Substitutions in a nanobody designed against a family 2 glycosyl transferase

The target is a family 2 glycosyl transferase from Hyphomicrobiales, possibly a single domain of it: MVTFLFFTRNDSAALAHSLVPLVHDAVEGHVSEVVVADSGSTDSTADLADAAGCRMVQLPETSLRDVVAGARADWIVVLEPGARLAEGWHNAVMDHVMRPESAAACFRPARKGGWFARIFRSVAARRGPLARGLVIARAQALANLSANARSGEDLIRGLALKVLDAEIEPAPKD

The starting nanobody, numbered sequentially along the chain like the target: QVQLQESGGGLVQAGGSLRLSCAASGNTRLFVLVGWYRQAPGKEREFVAAITSYGVTDYADSVKGRFTISRDNAKNTVYLQMNSLKPEDTAVYYCASSLGRYWGQGTQVTVSS

Predicted structure:
Amino acid sequence: MVTFLFFTRNDSAALAHSLVPLVHDAVEGHVSEVVVADSGSTDSTADLADAAGCRMVQLPETSLRDVVAGARADWIVVLEPGARLAEGWHNAVMDHVMRPESAAACFRPARKGGWFARIFRSVAARRGPLARGLVIARAQALANLSANARSGEDLIRGLALKVLDAEIEPAPKD
Amino acid sequence: QVQLQESGGGLVQAGGSLRLSCAASGNTRLFVLVGWYRQAPGKEREFVAAITSYGVTDYADSVKGRFTISRDNAKNTVYLQMNSLKPEDTAVYYCASSLGRYWGQGTQVTVSS
């Protein structure tokens, strides 16, 4: 249904945290693939991603444009490593993509800090432009990318985002 | 290719406990992200719990506080300790790895009143 996209560098533990809840979404047929676009990890990030069933690509050897063009699904969900989507995200995304003029979107931050904070004792969540995730049509992502785009922040730059009725637990701050 | 084999199912009275095992063989490198699922007759398959090789866990709300997922990496085995069992927990329990790419055959759990 959607392609998940992570941008990683030395994020093995964080990526593992994000992948756990996606297991049941993949089994339910909501996930076409998980792509990990890695920028030269020296830890176990690549091994974890491959062994978990993700498709690994190396940046910059594969350009960001080629990563986006090669996505299996028409819609891409970008998450930061360590972020988690709450139950109901698929229905919110489906409702959004079924509309005639679907815009790029993000998720609503969890108000209680979510179970991630309780389990891992995170003290703060990230506040960057991708902290709330990005839901974007593959075609729109391609049209928005410049020739020198290199990061997930380049995917979201300049976009007005609709806030979907589903929660995200943003990745914890380092 | 990894092969997954569940064991430990059976018949138990309500309030009882069971421990399920999921043993991996073959290419055990692929046994990194493991989940338990269950399917009762006439119902859709339902997520129960998952664990990574780093010990990160997640649970369905319906089993939190009663079920514990764990793993022994040296034995390539994942466990599901099921306490305070209810008739509603009656199902075939499956383990799966690699985002649902590899599945075991399932083990029956029956909880009687």

All structures and outcomes here come from computer prediction, and none has been tested experimentally.

What happens when R29I+L33K+Y54T+S98V alters all three of the binder's CDR loops?

Prediction: Binding is much weaker, and the variant has no reliable modelled position. In the starting design, binder Leu33 lies against target Leu19, Val20, Val23 and Ala52, so lysine would bring a charge into a hydrophobic patch. The binder also gives up Arg29, which pairs with target Asp50, and Tyr54, which hydrogen-bonds to target Ser12 and Ser44. Any of these could contribute.

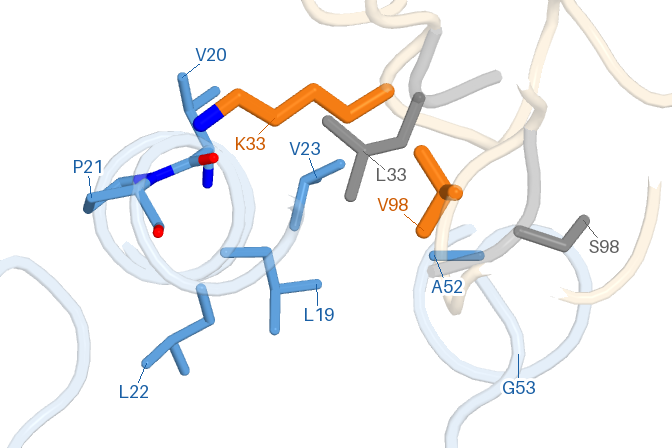
L33K and S98V, laid onto the earlier design's pose near target Leu19, Val20, Val23 and Ala52, with old side chains gray, new ones orange and target residues blue. Throughout, dashed lines are the polar contacts of just the one model drawn; the text counts only contacts that most of the models share.

How does T52L+Y54V+V56A+L99W, in CDR2 and CDR3, compare with the starting design?

Prediction: The modelled interface deteriorates, and the binder's placement becomes uncertain. Binder Thr52, Tyr54 and Val56 originally line the target helix carrying Ala16, His17 and Val20. Valine cannot make the tyrosine's hydrogen bonds, and tryptophan needs more room than binder Leu99 takes beside target Val23, Ala26 and Val34. These possible costs cannot be separated.

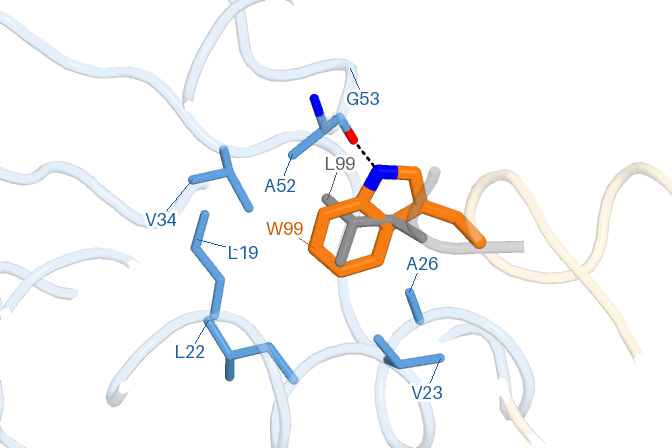
L99W beside target Val23, Ala26 and Val34.

What about R29A+V32N+L33Y+Y54S, mostly in CDR1?

Prediction: This combination is expected to destabilize the complex greatly, leaving no dependable binding arrangement. Polar asparagine replaces binder Val32, which rested on target Ala51, and a bulky ring replaces binder Leu33 in its hydrophobic patch. Alanine cannot keep the salt bridge to target Asp50, and serine is probably too short to stand in for binder Tyr54.

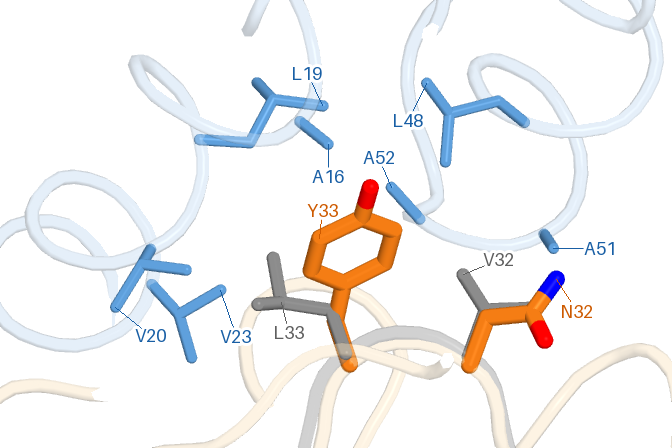
L33Y and V32N near target Val20, Val23, Ala51 and Ala52.

What does R29H do on its own in CDR1?

Prediction: Computed binding is weaker. Binder Arg29 forms a salt bridge with target Asp50 and leans on Ala51, whereas histidine only grazes Ala51. Histidine is shorter and mostly uncharged at neutral pH, so this acidic stretch of helix seems to prefer a long, positive side chain. Binder Leu99 also shifts from target Val34 to Ala52.

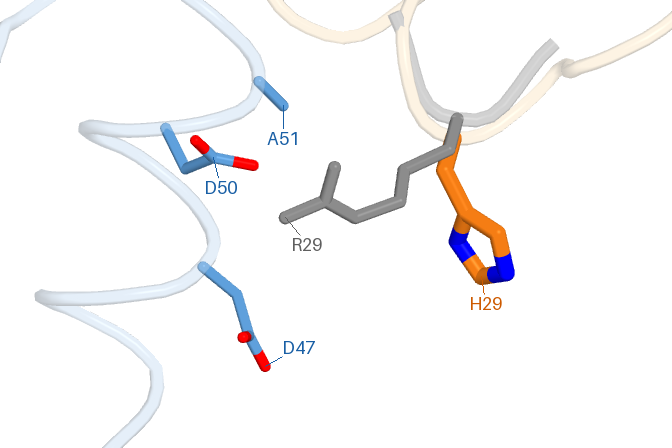
R29H beside target Asp47, Asp50 and Ala51.

What follows from T52S, which removes one methyl group from CDR2?

Prediction: Binding is much stronger, and this becomes the best design so far. Binder Thr52 pressed on target Ala16 and Val20, which serine hardly reaches. Elsewhere, binder Val32 gains target Leu48 and Ala52, and binder Ala50 gains target Val23. Some contacts go, including binder Tyr54 with target Leu48 and binder Arg29 with target Ala51. The smaller side chain may let the nanobody settle more comfortably against the helices.

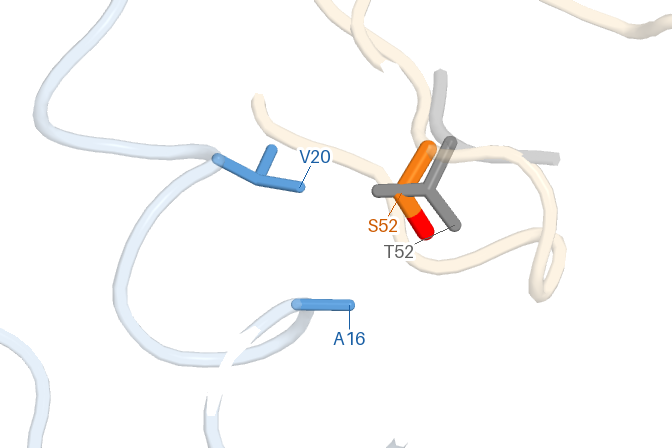
T52S facing target Ala16 and Val20.

With Ser52 now in the binder, what is the effect of D58Y at the end of CDR2?

Prediction: The modelled interface is essentially as good as before, and the substitution is not kept. In the best design so far, binder Asp58 touches target Pro21 and forms a salt bridge with Arg84 in a target loop. Tyrosine loses the bridge but covers target Val20 as well as Pro21, while binder Arg29 regains target Ala51. Nonpolar contact plausibly offsets the lost charge pair.

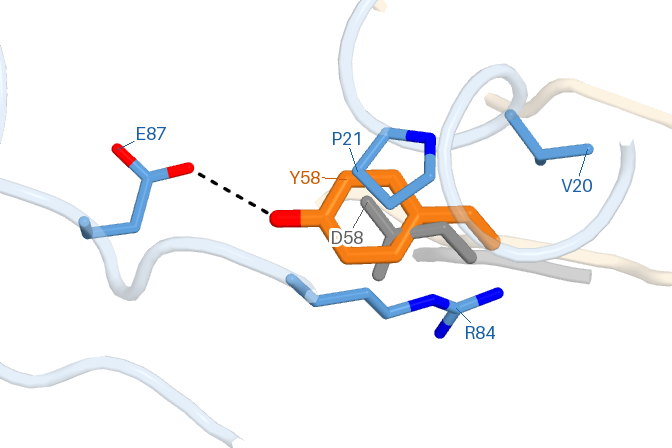
D58Y near target Val20, Pro21 and Arg84.

And D58Q at the same position?

Prediction: Glutamine is expected to weaken binding. It keeps target Pro21 but loses the salt bridge to Arg84 without reaching Val20, and binder Ala50 comes away from target Val23. Taken with the tyrosine result, this suggests that the charge pair can be spared when something compensates for it.

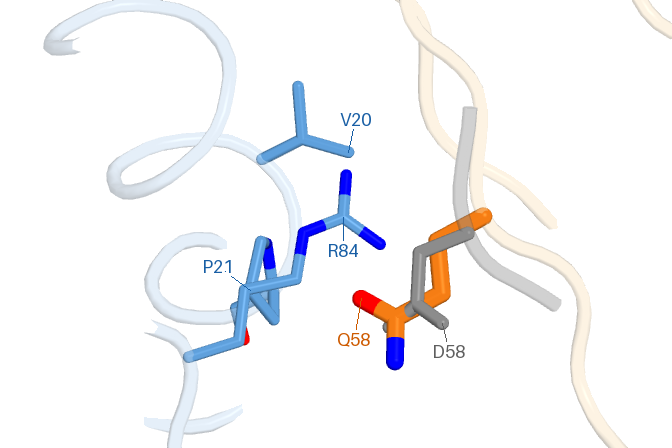
D58Q near target Val20, Pro21 and Arg84.

How does the complex respond to L99V in CDR3?

Prediction: The modelled interface deteriorates sharply. Binder Leu99 reaches target Val23, Ala26 and Ala52, but the shorter valine misses Val23. Binder Tyr37 also loses its hydrogen bond to that residue's backbone, and binder Ala50 and Val32 lose target Val23 and Ala52, respectively. Position 99 apparently needs enough reach to fill this hydrophobic space and keep the rest of the binder seated.

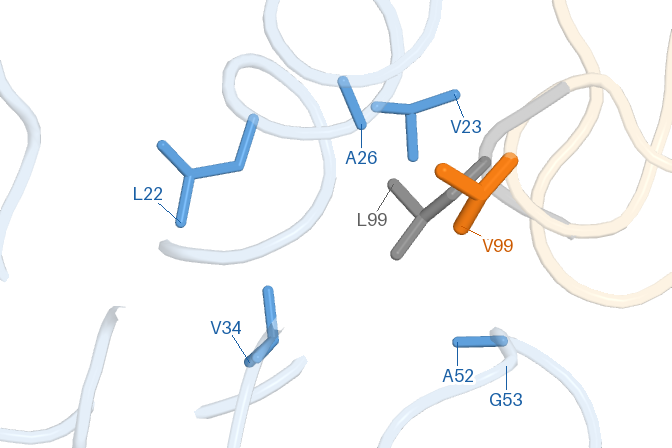
L99V beside target Val23, Ala26 and Ala52.

What comes of V32F+Y54V+T57Q+L99W, spread across the CDRs?

Prediction: Binding is far weaker, with no trustworthy placement for the binder. Binder Val32 was nestled against target Leu48, Ala51 and Ala52, where phenylalanine may be too large. Binder Thr57 hydrogen-bonded to target Arg84 through its backbone, which glutamine could in principle still do. Y54V and L99W again appear together, so neither can be singled out.

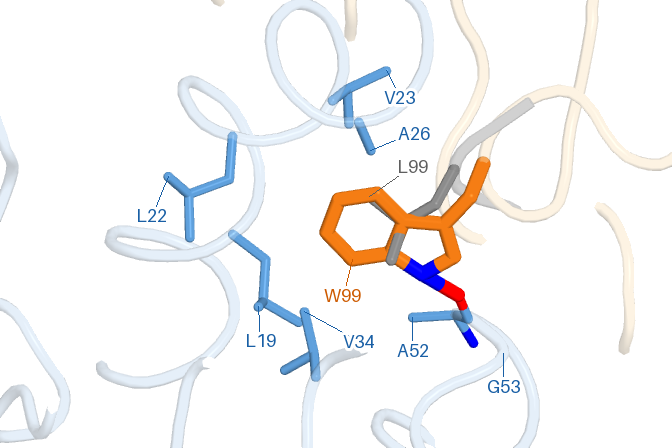
L99W among target Leu19, Val23, Ala26 and Ala52.

Where does L30Y+V32M+A50G+R101A leave the design?

Prediction: The combination is expected to weaken binding severely, and no convincing complex emerges. Binder Leu30 and Val32 both sat on target Ala51, and larger side chains may crowd that helix. Glycine removes the methyl group that binder Ala50 set against target Val23. Binder Arg101 only brushed target Gly53, so its replacement has little direct contact to lose.

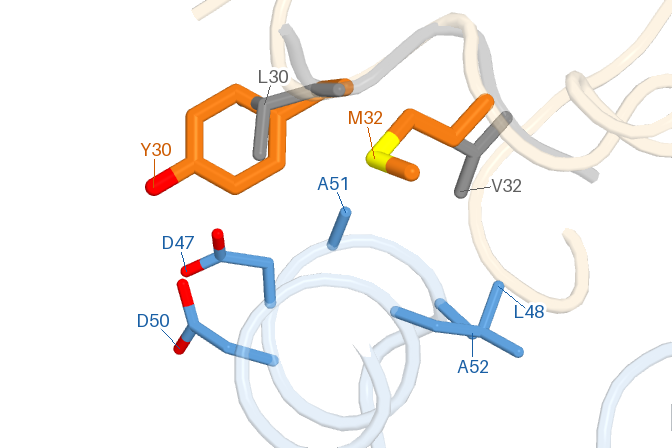
V32M and L30Y near target Leu48, Ala51 and Ala52.

What if L30R adds a positive charge to CDR1?

Prediction: Computed binding is much weaker. Binder Leu30 lay on target Ala51. Arginine instead makes a salt bridge with target Asp50 and a hydrogen bond to its backbone, while binder Arg29 gains a bridge to target Asp47. These attractive-looking contacts do not explain the result. Perhaps exposed charge pairs, which compete with water, cannot repay the lost hydrophobic cover over Ala51.

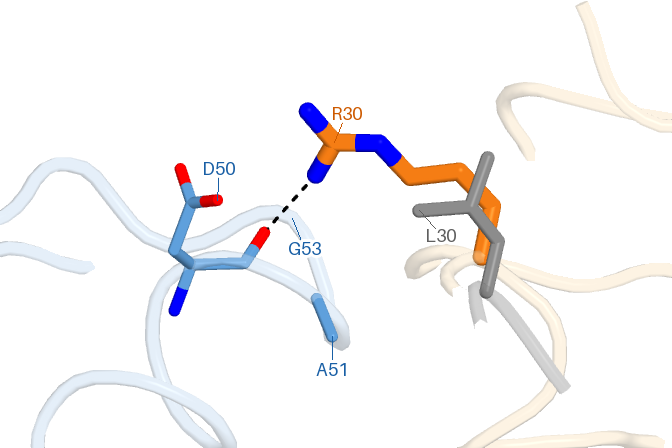
L30R near target Asp50 and Ala51.

How does R29Y+L33Y+G35E+G100T fare?

Prediction: The modelled complex is greatly destabilized, and its arrangement is unreliable. Binder Gly35 and Gly100 lay just within reach of target Val23 and Val27, respectively, so side chains there could collide with the helix, and glutamate would bring charge to a nonpolar surface. The variant also gives up binder Arg29's salt bridge and Leu33's hydrophobic fit, leaving several possible causes.

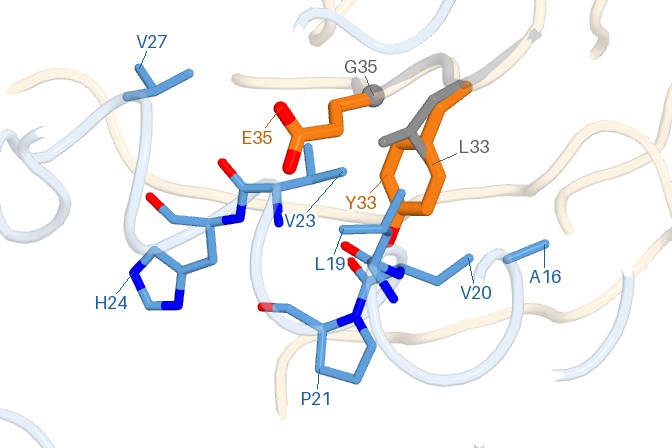
L33Y and G35E, laid onto the earlier design's pose near target Val20, Val23 and Val27.

What is the result of L33E+S52W+T57E+D58S, in CDR1 and CDR2?

Prediction: Binding is much weaker. Binder Glu33 retains only target Val23 from leucine's patch, while binder Trp52 moves onto target Leu19, Val20, Leu48 and Ala52. Binder positions 57 and 58 both let go of target Arg84, binder Leu30 loses target Ala51, and binder Val32 loses target Leu48 and Ala52. The tryptophan may be wedging CDR1 away, though the charge beside target Val23 is also a suspect.

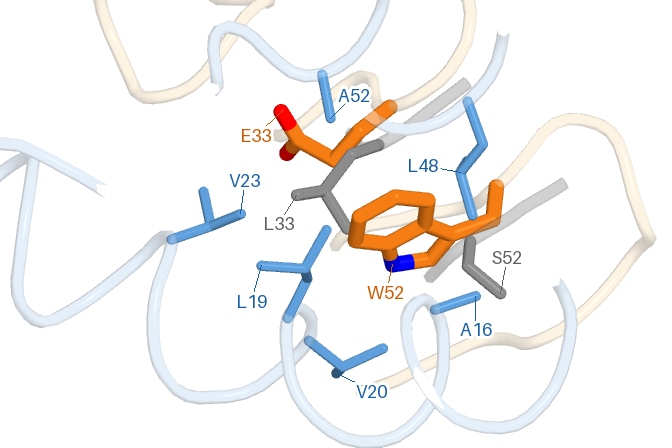
S52W and L33E near target Leu19, Val20, Val23 and Leu48.

What does V56T, a swap of methyl for hydroxyl in CDR2, bring?

Prediction: The modelled interface improves, making this the best design so far. Binder Thr56 rests on target His17 and Val20 just as valine did, so the contacts do not account for the gain. A similarly shaped but more polar side chain may be more comfortable beside the histidine.

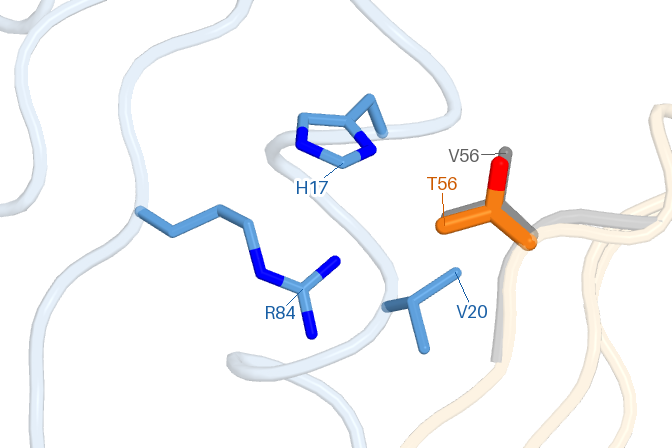
V56T beside target His17 and Val20.

With Ser52 and Thr56 in the binder, what does S53I+T56Q+S98A+L99F do?

Prediction: The set is expected to strengthen binding, and it is carried forward whole. Binder Phe99 keeps leucine's contacts with target Val23 and Ala26 and extends to Leu19, Leu22, Val34, Ala52 and Gly53, apparently filling the hydrophobic space between the helices. Binder Gln56 trades target Val20 for Ala16 and hydrogen-bonds to the backbone of target Ala13 and His17. Binder Arg29 adds a salt bridge to target Asp47.

Meanwhile, binder Ala98 gives up serine's hydrogen bond to the backbone of target Ala51, and binder Trp103 leaves target Val27. Binder Ile53, like the serine before it, only skims target Leu48. The phenylalanine and glutamine are plausible contributors, but neither is tested alone.

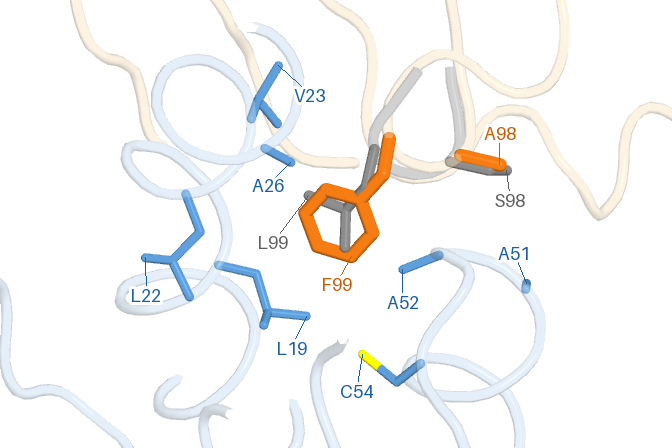
L99F and S98A near target Leu19, Leu22, Val23, Ala26, Ala51 and Ala52.

On this background, what is the effect of V32H in CDR1?

Prediction: Computed binding is weaker, so valine stays. Histidine keeps target Leu48 and Ala51 but loses Ala52. Binder Gln56 also loses its hydrogen bond to target His17, although binder Trp103 recovers target Val27. A polar ring probably fits this nonpolar helix face less well than compact valine.

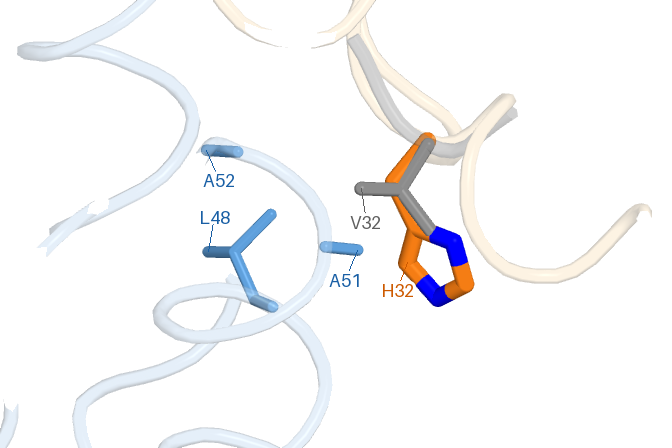
V32H against target Leu48, Ala51 and Ala52.

The best design overall carries T52S+S53I+V56Q+S98A+L99F, and its predicted binding is much stronger than that of the starting design, with a confidently modelled interface: QVQLQESGGGLVQAGGSLRLSCAASGNTRLFVLVGWYRQAPGKEREFVAAISIYGQTDYADSVKGRFTISRDNAKNTVYLQMNSLKPEDTAVYYCASAFGRYWGQGTQVTVSS

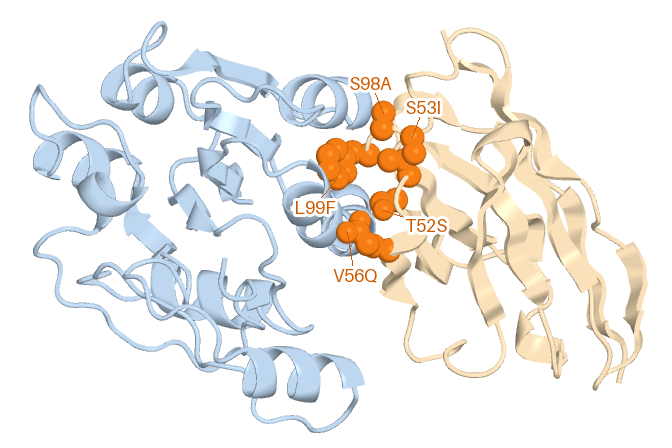
The whole final complex, with the target pale blue, the binder pale orange and the side chains that differ from the start as orange spheres.

What, then, does this target want from a binder? The predictions favor hydrophobic cover over the helices carrying target Leu19, Val20 and Val23 and target Leu48, Ala51 and Ala52. Binder Leu30, Val32, Leu33 and Phe99 supply it. Position 99 needs reach, with phenylalanine present in the best design, while position 52 does best with a small serine.

Around that core, the predictions favor binder Arg29 facing target Asp47 and Asp50, a polar threonine or glutamine at binder position 56 beside target His17, and aspartate or tyrosine at binder position 58. Binder Tyr54, hydrogen-bonded to target Ser12 and Ser44, also seems worth keeping, although it and Leu33 are only ever replaced in combinations.

The substitutions to avoid, by these predictions, are shortening binder position 99 to valine, putting arginine at 30, histidine at 29 or 32, or glutamine at 58. More tentatively, they argue against charge at binder position 33 and bulk at 52. Extra salt bridges alone do not guarantee stronger predicted binding to this largely nonpolar site.